The target is an XkdX family protein from Bacillus.

Target sequence: MKKLNFWVYALFYKWASTEMVKQAMGYNDCSAEDLAEGVAAHYITPEEFQEITGETYENYKNVMS

Starting nanobody (VHH), numbered sequentially along the chain: QVQLVESGGGLVQAGGSLRLSCAASGFTSPINGGWWYRQAPGKEREWVAAIMFELGETWYADSVKGRFTISRDNAKNTVYLQMNSLKPEDTAVYYCNVLSRDSSGRPRQYWGQGTQVTVSA

Predicted structure:
């Protein structure tokens, strides 16, 4: 199985809130790419992705493709 | 009550090593994750390393990969940072951080006061 970023697991296990992940992004502890990998692996939802990054998962995925 | 005590900082010559410790006490909920951050004068605080306490999985900033090792002791609620091959650019105040829950069960990160690391040329 592919290793995901800590904060993806933290959201999945409800150890952290989306606000805490926003703060982690500010420290470069988590990136939008890390979160997108979490959505693709079904650990976080597209809605959580949008809440954290401010961008829809579909738009992010299309730009990166 | 809840306390994080950092230790192990100091002055070291380039190429040297230091081991930082962060002892957590007073927690009533499991610690789920531990981190080290650093802040050099005039710069933003930056992430260095992270560890998931339960499984021991680790993550590192590119600038420290291969030189620093984060670890933990679950029985002692302690996070460590072994720093090898130190460079002058590693000079910073190093801060410990842990993720747990407050007394109401809400997720919360707790910060230490920091320990100075100075690497001379």
């Amino acid at each position: 199985m592919k290793k995901l970023n800590f904060w993806v697991y933290a959201l999945f296990y409800k150890w952290a809130s989306t606000e805490m992940v926003k703060q982690a992004m500010g420290y470069n502890d988590c990136s939008a790419e890390d979160l997108a990998e979490g959505v693709a692996a079904h650990y976080i939802t597209p809605e959580e992705f949008q809440e954290i990054t401010g961008e829809t998962y579909e738009n992010y995925k299309n730009v990166m493709s | 009550q809840v306390q994080l005590v950092e230790s192990g900082g100091g002055l070291v010559q380039a190429g040297g090593s230091l081991r930082l410790s962060c002892a957590a006490s007073g927690f009533t909920s499991p610690i789920n994750g531990g981190w080290w951050y650093r802040q050099a004068p005039g710069k933003e605080r930056e992430w260095v390393a992270a560890i998931m306490f339960e499984l021991g999985e680790t993550w590192y900033a590119d600038s420290v990969k291969g030189r620093f090792t984060i670890s933990r002791d679950n029985a002692k609620n302690t996070v460590y940072l072994q720093m090898n091959s130190l460079k002058p650019e590693d000079t910073a105040v190093y801060y410990c951080n842990v993720l747990s829950r407050d007394s109401s069960g809400r997720p919360r990160q707790y910060w230490g006061q920091g320990t100075q690391v100075t690497v001379s040329a």

All structures and binding effects described here are computed, not measured.

The first step replaces E with Y at position 57 (CDR2) and R with L at position 101 (CDR3). Binder E57 forms a salt bridge with target K3, and R101 hydrogen bonds to the backbone of target K14. The variant shows a loss of predicted affinity, so the starting sequence remains the working design. Y57 lies against target K3 and Y9, while L101 only grazes target K14 and W15. Losing either polar interaction could explain the decline.

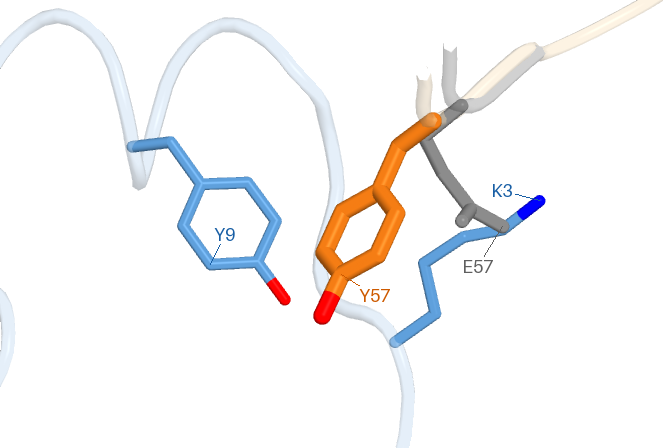
E to Y at position 57 near target K3 and Y9, with the old side chain gray, the new one orange and target residues blue. Throughout, dashed lines are the polar contacts of just the one model drawn; some don't hold up in repeat predictions, and the text doesn't count them.

The second step changes E to L at position 57, the partner of target K3, and P to V at position 107 (CDR3), which rests on target W15, A16 and M20. Placed in the working design, the pair leaves predicted binding about where it was and is not kept. L57 meets target Y9, and V107 adds target S17 to the proline's contacts. New packing may offset the lost salt bridge.

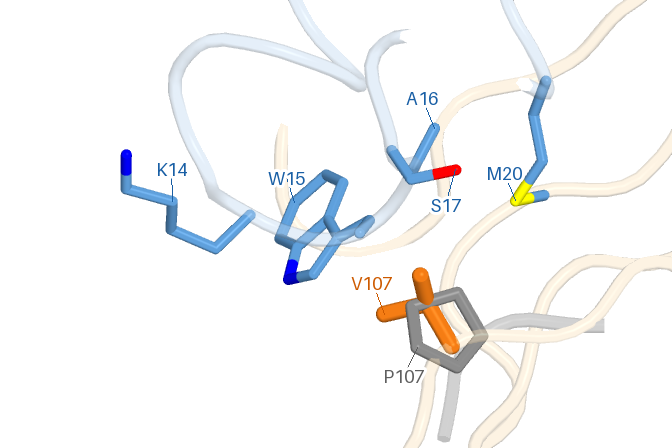
P to V at position 107, with target W15, A16, S17 and M20.

The third step changes W to N at position 59 (CDR2) and R to Q at position 101. W59 spans target K3 through F6 and Y9 and hydrogen bonds to the L4 backbone, while R101 bonds to target K14. Set against the working design, the variant is a far weaker predicted binder. It cannot be placed reliably on the target, possibly because the broad indole surface is gone, although the glutamine may also contribute.

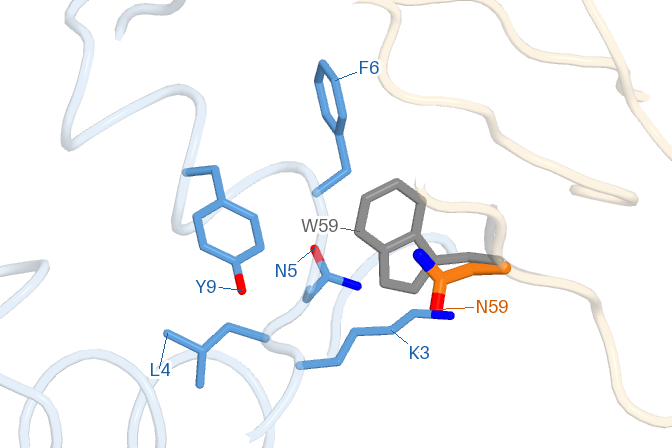
W to N at position 59, overlaid on the earlier pose beside target K3, L4, F6 and Y9.

The fourth step changes N to I at position 32 (CDR1), where the asparagine touches target W15. Following this replacement, the nanobody is expected to bind far less tightly. No dependable complex emerges, so contacts cannot explain the result.

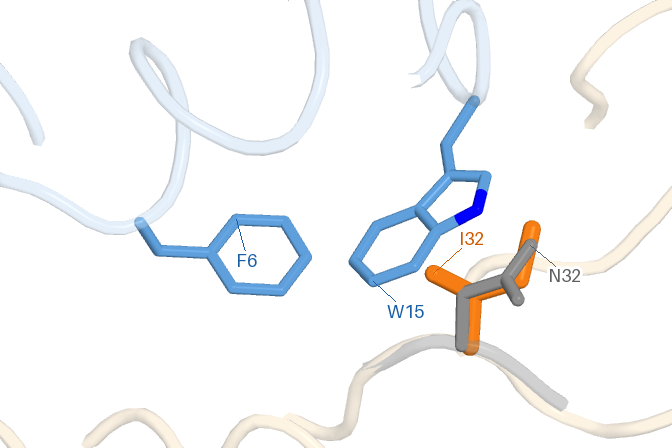
N to I at position 32, overlaid on the earlier pose beside target F6 and W15.

The fifth step alters CDR3 with L to F at position 99 and P to I at position 107. Both original residues contact target W15 and M20, with the leucine also reaching F6 and the proline A16. The result is a large loss of predicted affinity. The binding geometry becomes uncertain, perhaps because larger side chains crowd this shared patch.

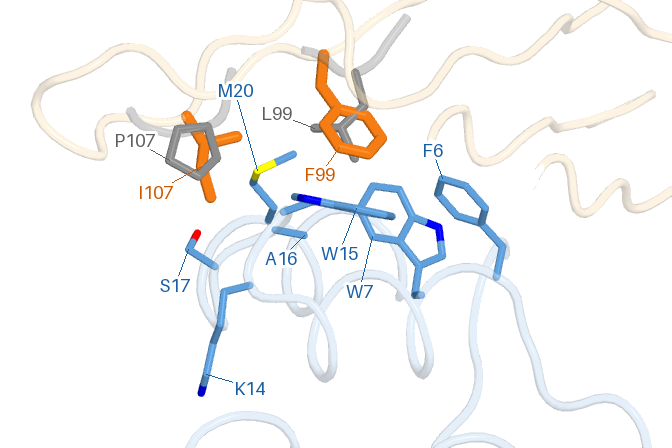
L to F at position 99 and P to I at position 107, with target F6, W15, A16 and M20.

The sixth step changes G to I at position 33 (CDR1), where the glycine scarcely reaches target F6. In the working design, this shifts modelled binding favorably, and it is carried forward. I33 settles against target W15. Binder W47 and A50 now meet target F6, while binder M52 and L99 leave it. The branched hydrophobic side chain probably fills space that glycine leaves empty beside the target's aromatic rings.

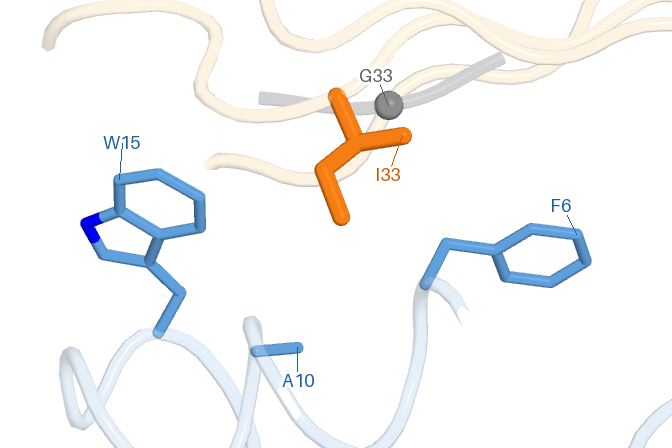
G to I at position 33, with target F6, A10 and W15.

The seventh step changes W to Q at position 59, where the tryptophan now covers target K3, F6 and Y9 and bonds to the L4 backbone. Compared with the working design, the variant is predicted to be a weaker binder. Q59 keeps the hydrogen bond and the contact with target F6 but gives up K3 and Y9. This suggests that the bond alone is insufficient and that the ring's breadth matters.

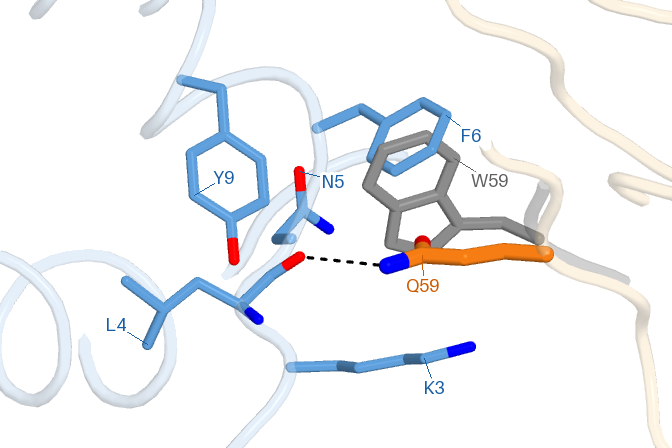
W to Q at position 59, with target K3, L4, F6 and Y9.

The eighth step changes I to A at position 33 and M to F at position 52 (CDR2). I33 touches target W15, and M52 lies among target Y9, Y13 and W15. After these replacements, the nanobody is expected to bind less tightly. A33 contacts target F6 instead of W15, F52 trades target Y13 for F6, and binder Y37 loses its hydrogen bond to target D29. Shrinking I33 plausibly undoes its benefit, though the phenylalanine's share is unresolved.

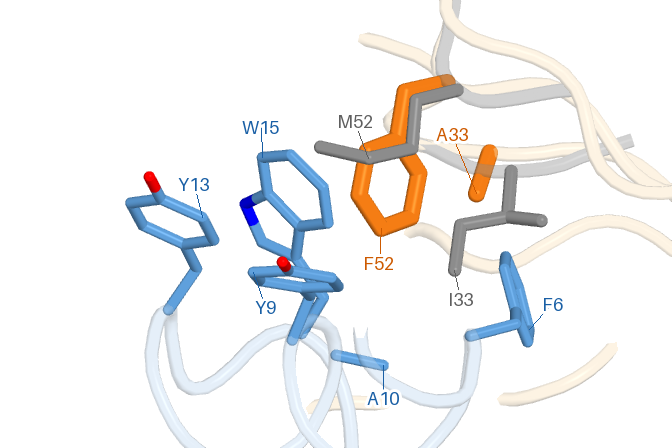
I to A at position 33 and M to F at position 52, with target F6, Y9, Y13 and W15.

The ninth step changes M to I at position 52 and E to L at position 57. The methionine contacts target Y9, Y13 and W15, and the glutamate pairs with target K3. This variant yields a gain in predicted affinity and becomes the working design. I52 retains target Y9 and W15, while L57 lies against target K3 and Y9. Aliphatic packing around that tyrosine appears to outweigh the salt bridge, but neither replacement can be credited alone.

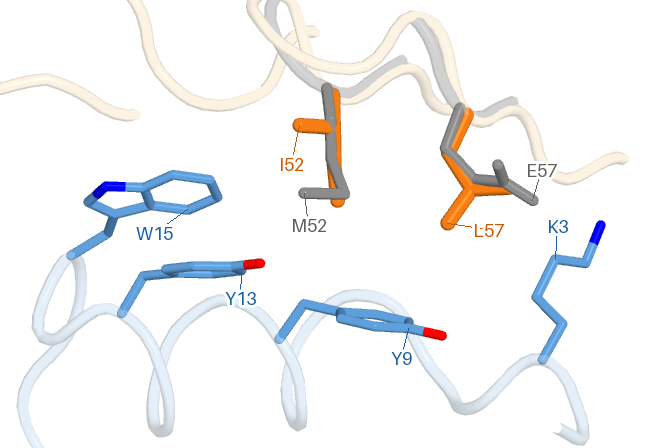
M to I at position 52 and E to L at position 57, with target K3, Y9, Y13 and W15.

The tenth step changes L to S at position 99, where the leucine sits against target W15 and M20. Introduced into the working design, the serine shifts predicted binding unfavorably. S99 hydrogen bonds to the backbone of target W15, and binder Y37 parts from target D29. The new bond seemingly fails to make up for the leucine's close nonpolar fit.

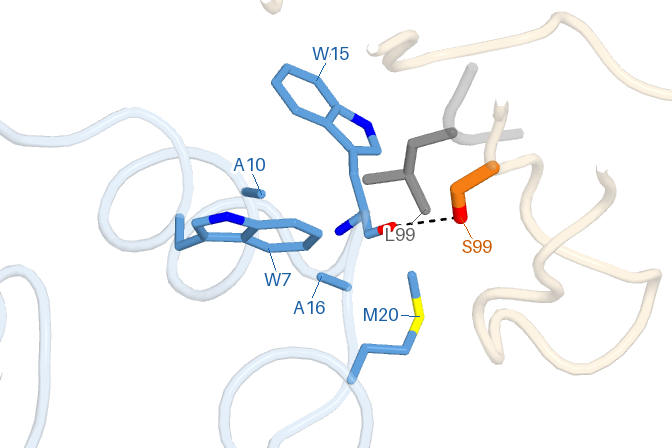
L to S at position 99, with target W15, A16 and M20.

The eleventh step changes G to A at position 34 (CDR1) and F to L at position 53 (CDR2), neither of which touches the target consistently. Relative to the working design, the variant is a stronger predicted binder, and both replacements are kept. A34 and L53 also make no lasting contact, so the interface offers no direct explanation. An effect on loop shape or flexibility is possible.

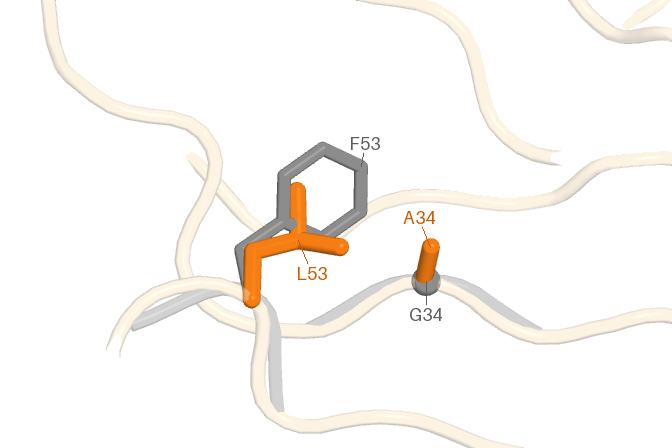
G to A at position 34 and F to L at position 53, with no target residue near enough to draw.

The twelfth step changes W to I at position 59 and R to T at position 101. W59 covers target K3, N5, F6 and Y9, and the two residues bond to the target backbone at L4 and K14, respectively. With these replacements, the nanobody is expected to bind far less tightly. Its placement is unresolved. Isoleucine cannot supply the indole's hydrogen bond and threonine lacks arginine's reach, so both backbone anchors may be lost.

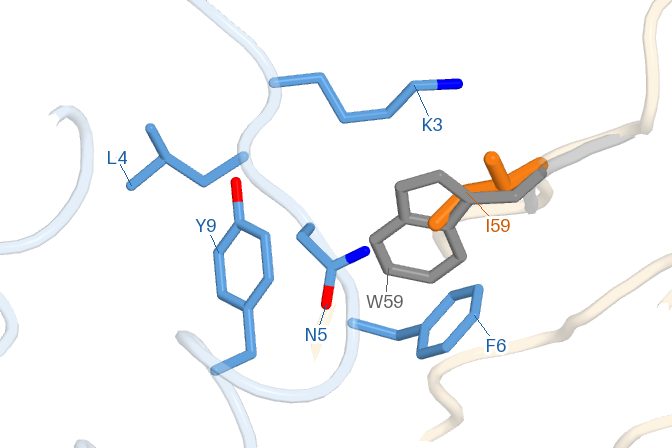
W to I at position 59, overlaid on the earlier pose beside target K3, L4, F6 and Y9.

The thirteenth step changes P to D at position 107 and R to Y at position 108, both in CDR3. P107 rests on target W15, A16 and M20, whereas R108 only brushes that methionine. The variant shows a large drop in predicted affinity. No trustworthy arrangement is obtained. A carboxylate on this nonpolar patch is a plausible cause, although the tyrosine's effect cannot be separated.

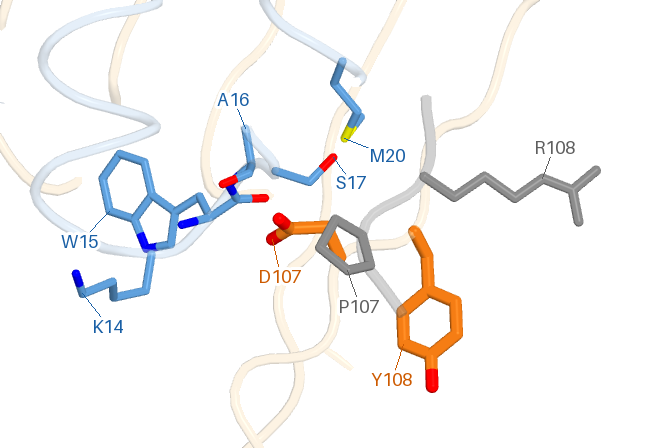
P to D at position 107 and R to Y at position 108, overlaid on the earlier pose beside target W15, A16 and M20.

The fourteenth step changes N to D at position 32 and L to N at position 55 (CDR2). N32 contacts target W15, and L55 lightly touches target Y13. Placed in the working design, the pair shifts computed binding sharply for the worse. The complex is too uncertain to supply contacts, but the result is compatible with position 32 being sensitive to replacement.

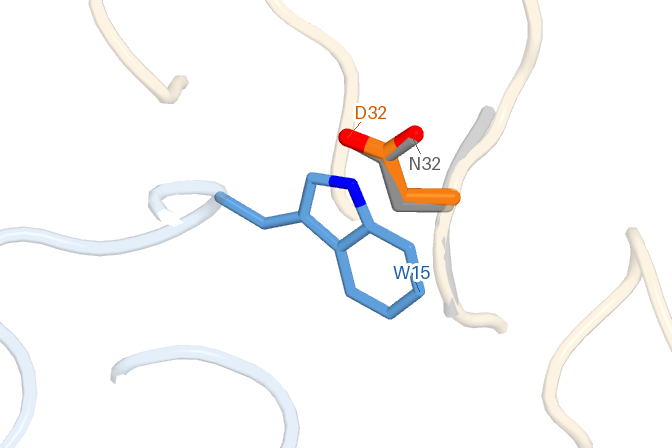
N to D at position 32, overlaid on the earlier pose beside target W15.

The fifteenth step combines N to I at position 32, next to target W15, with W to L at position 35 (CDR1), which lies against target F6 and W7. Set against the working design, this is a weaker binder in the prediction. I32 still meets target W15, L35 keeps target F6 but loses W7, and binder L57 leaves target K3 and Y9. Reduced aromatic coverage may contribute, though I32 is also unfavorable alone in the starting design.

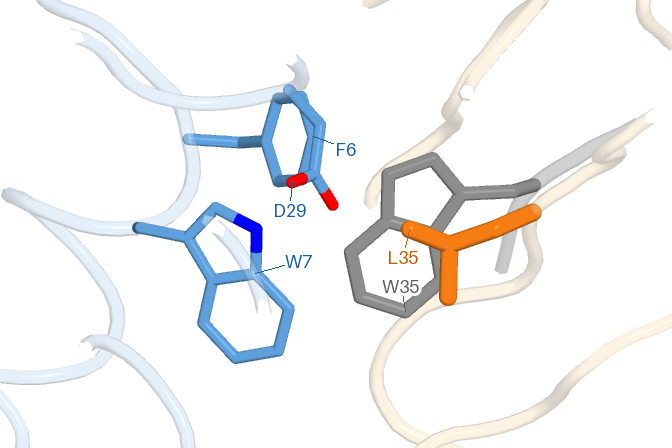
W to L at position 35, with target F6, W7 and D29.

The sixteenth step changes E to I at position 54 (CDR2) and L to F at position 99. E54 only skims target W15, while L99 contacts target W15 and M20. Following these replacements, binding is expected to be much looser. I54 makes no stable contact, and F99 meets target F6, W7 and M20 but no longer W15. Both variants carrying F99 fare poorly, which suggests an ill-fitting ring, although neither isolates it.

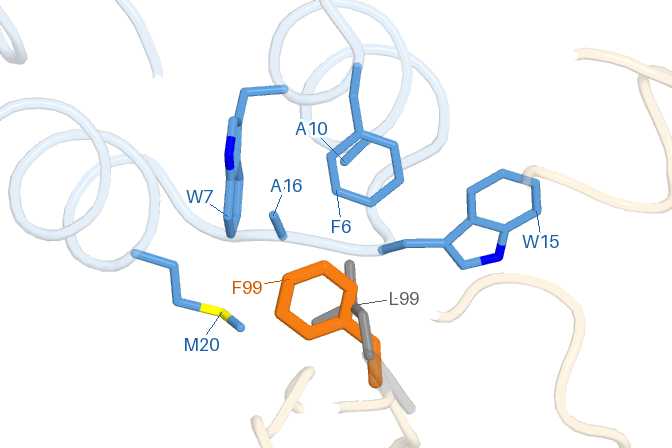
L to F at position 99, with target F6, W7, W15 and M20.

The seventeenth step changes only R to L at position 101, where the arginine bonds to the backbone of target K14. The variant gives a loss of predicted affinity. L101 makes just glancing contact with target K14 and W15, and binder Q109 leaves target W7 and M20. Leucine's side chain cannot donate a hydrogen bond, which likely explains this decline and perhaps part of that in the first step.

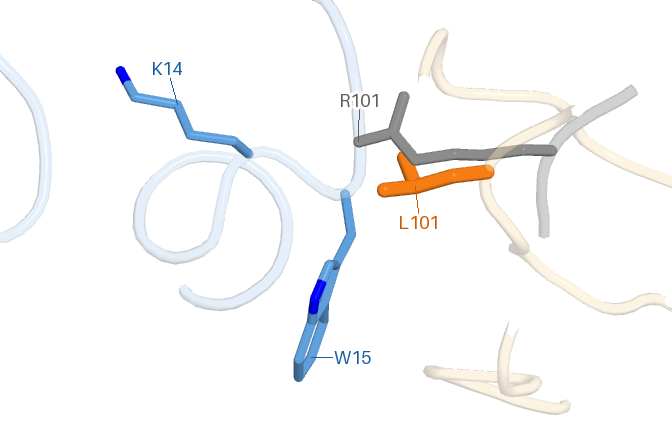
R to L at position 101, with target K14 and W15.

The best design overall is the working design from the eleventh step. It carries G to I at position 33, G to A at position 34, M to I at position 52, F to L at position 53 and E to L at position 57. Its predicted binding is far better than that of the starting nanobody, and its interface is modelled with confidence.

Final sequence: QVQLVESGGGLVQAGGSLRLSCAASGFTSPINIAWWYRQAPGKEREWVAAIILELGLTWYADSVKGRFTISRDNAKNTVYLQMNSLKPEDTAVYYCNVLSRDSSGRPRQYWGQGTQVTVSA

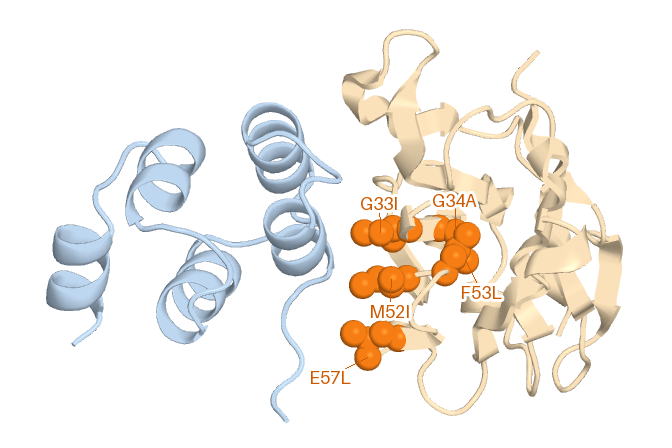
The whole final complex, with the target pale blue, the binder pale orange and side chains that differ from the start as orange spheres.

The predictions favor a binder that covers target F6, W7, Y9, W15 and M20 with closely fitting nonpolar side chains. Branched aliphatic residues suit binder position 33, beside target F6 and W15, and positions 52 and 57 together, around target Y9, where the salt bridge to K3 appears dispensable. Tryptophan is favored at binder position 59 and, less certainly, at 35, while L99 and P107 suit the patch at target W15 and M20. Binder A34 and L53 help as a pair, apparently indirectly.

The favored design also keeps hydrogen bonds from binder T58, W59 and R101 to target K3, L4 and K14, respectively. Its framework contributes Y37 and W47 at target D29 and R45 at target Y27, although no step varies them. The predictions argue against shrinking binder W59 or L99, removing the long hydrogen bond donor at 101, or placing isoleucine at 32. On the weaker evidence of paired replacements, they also disfavor phenylalanine at 99 and aspartate at 32 or 107.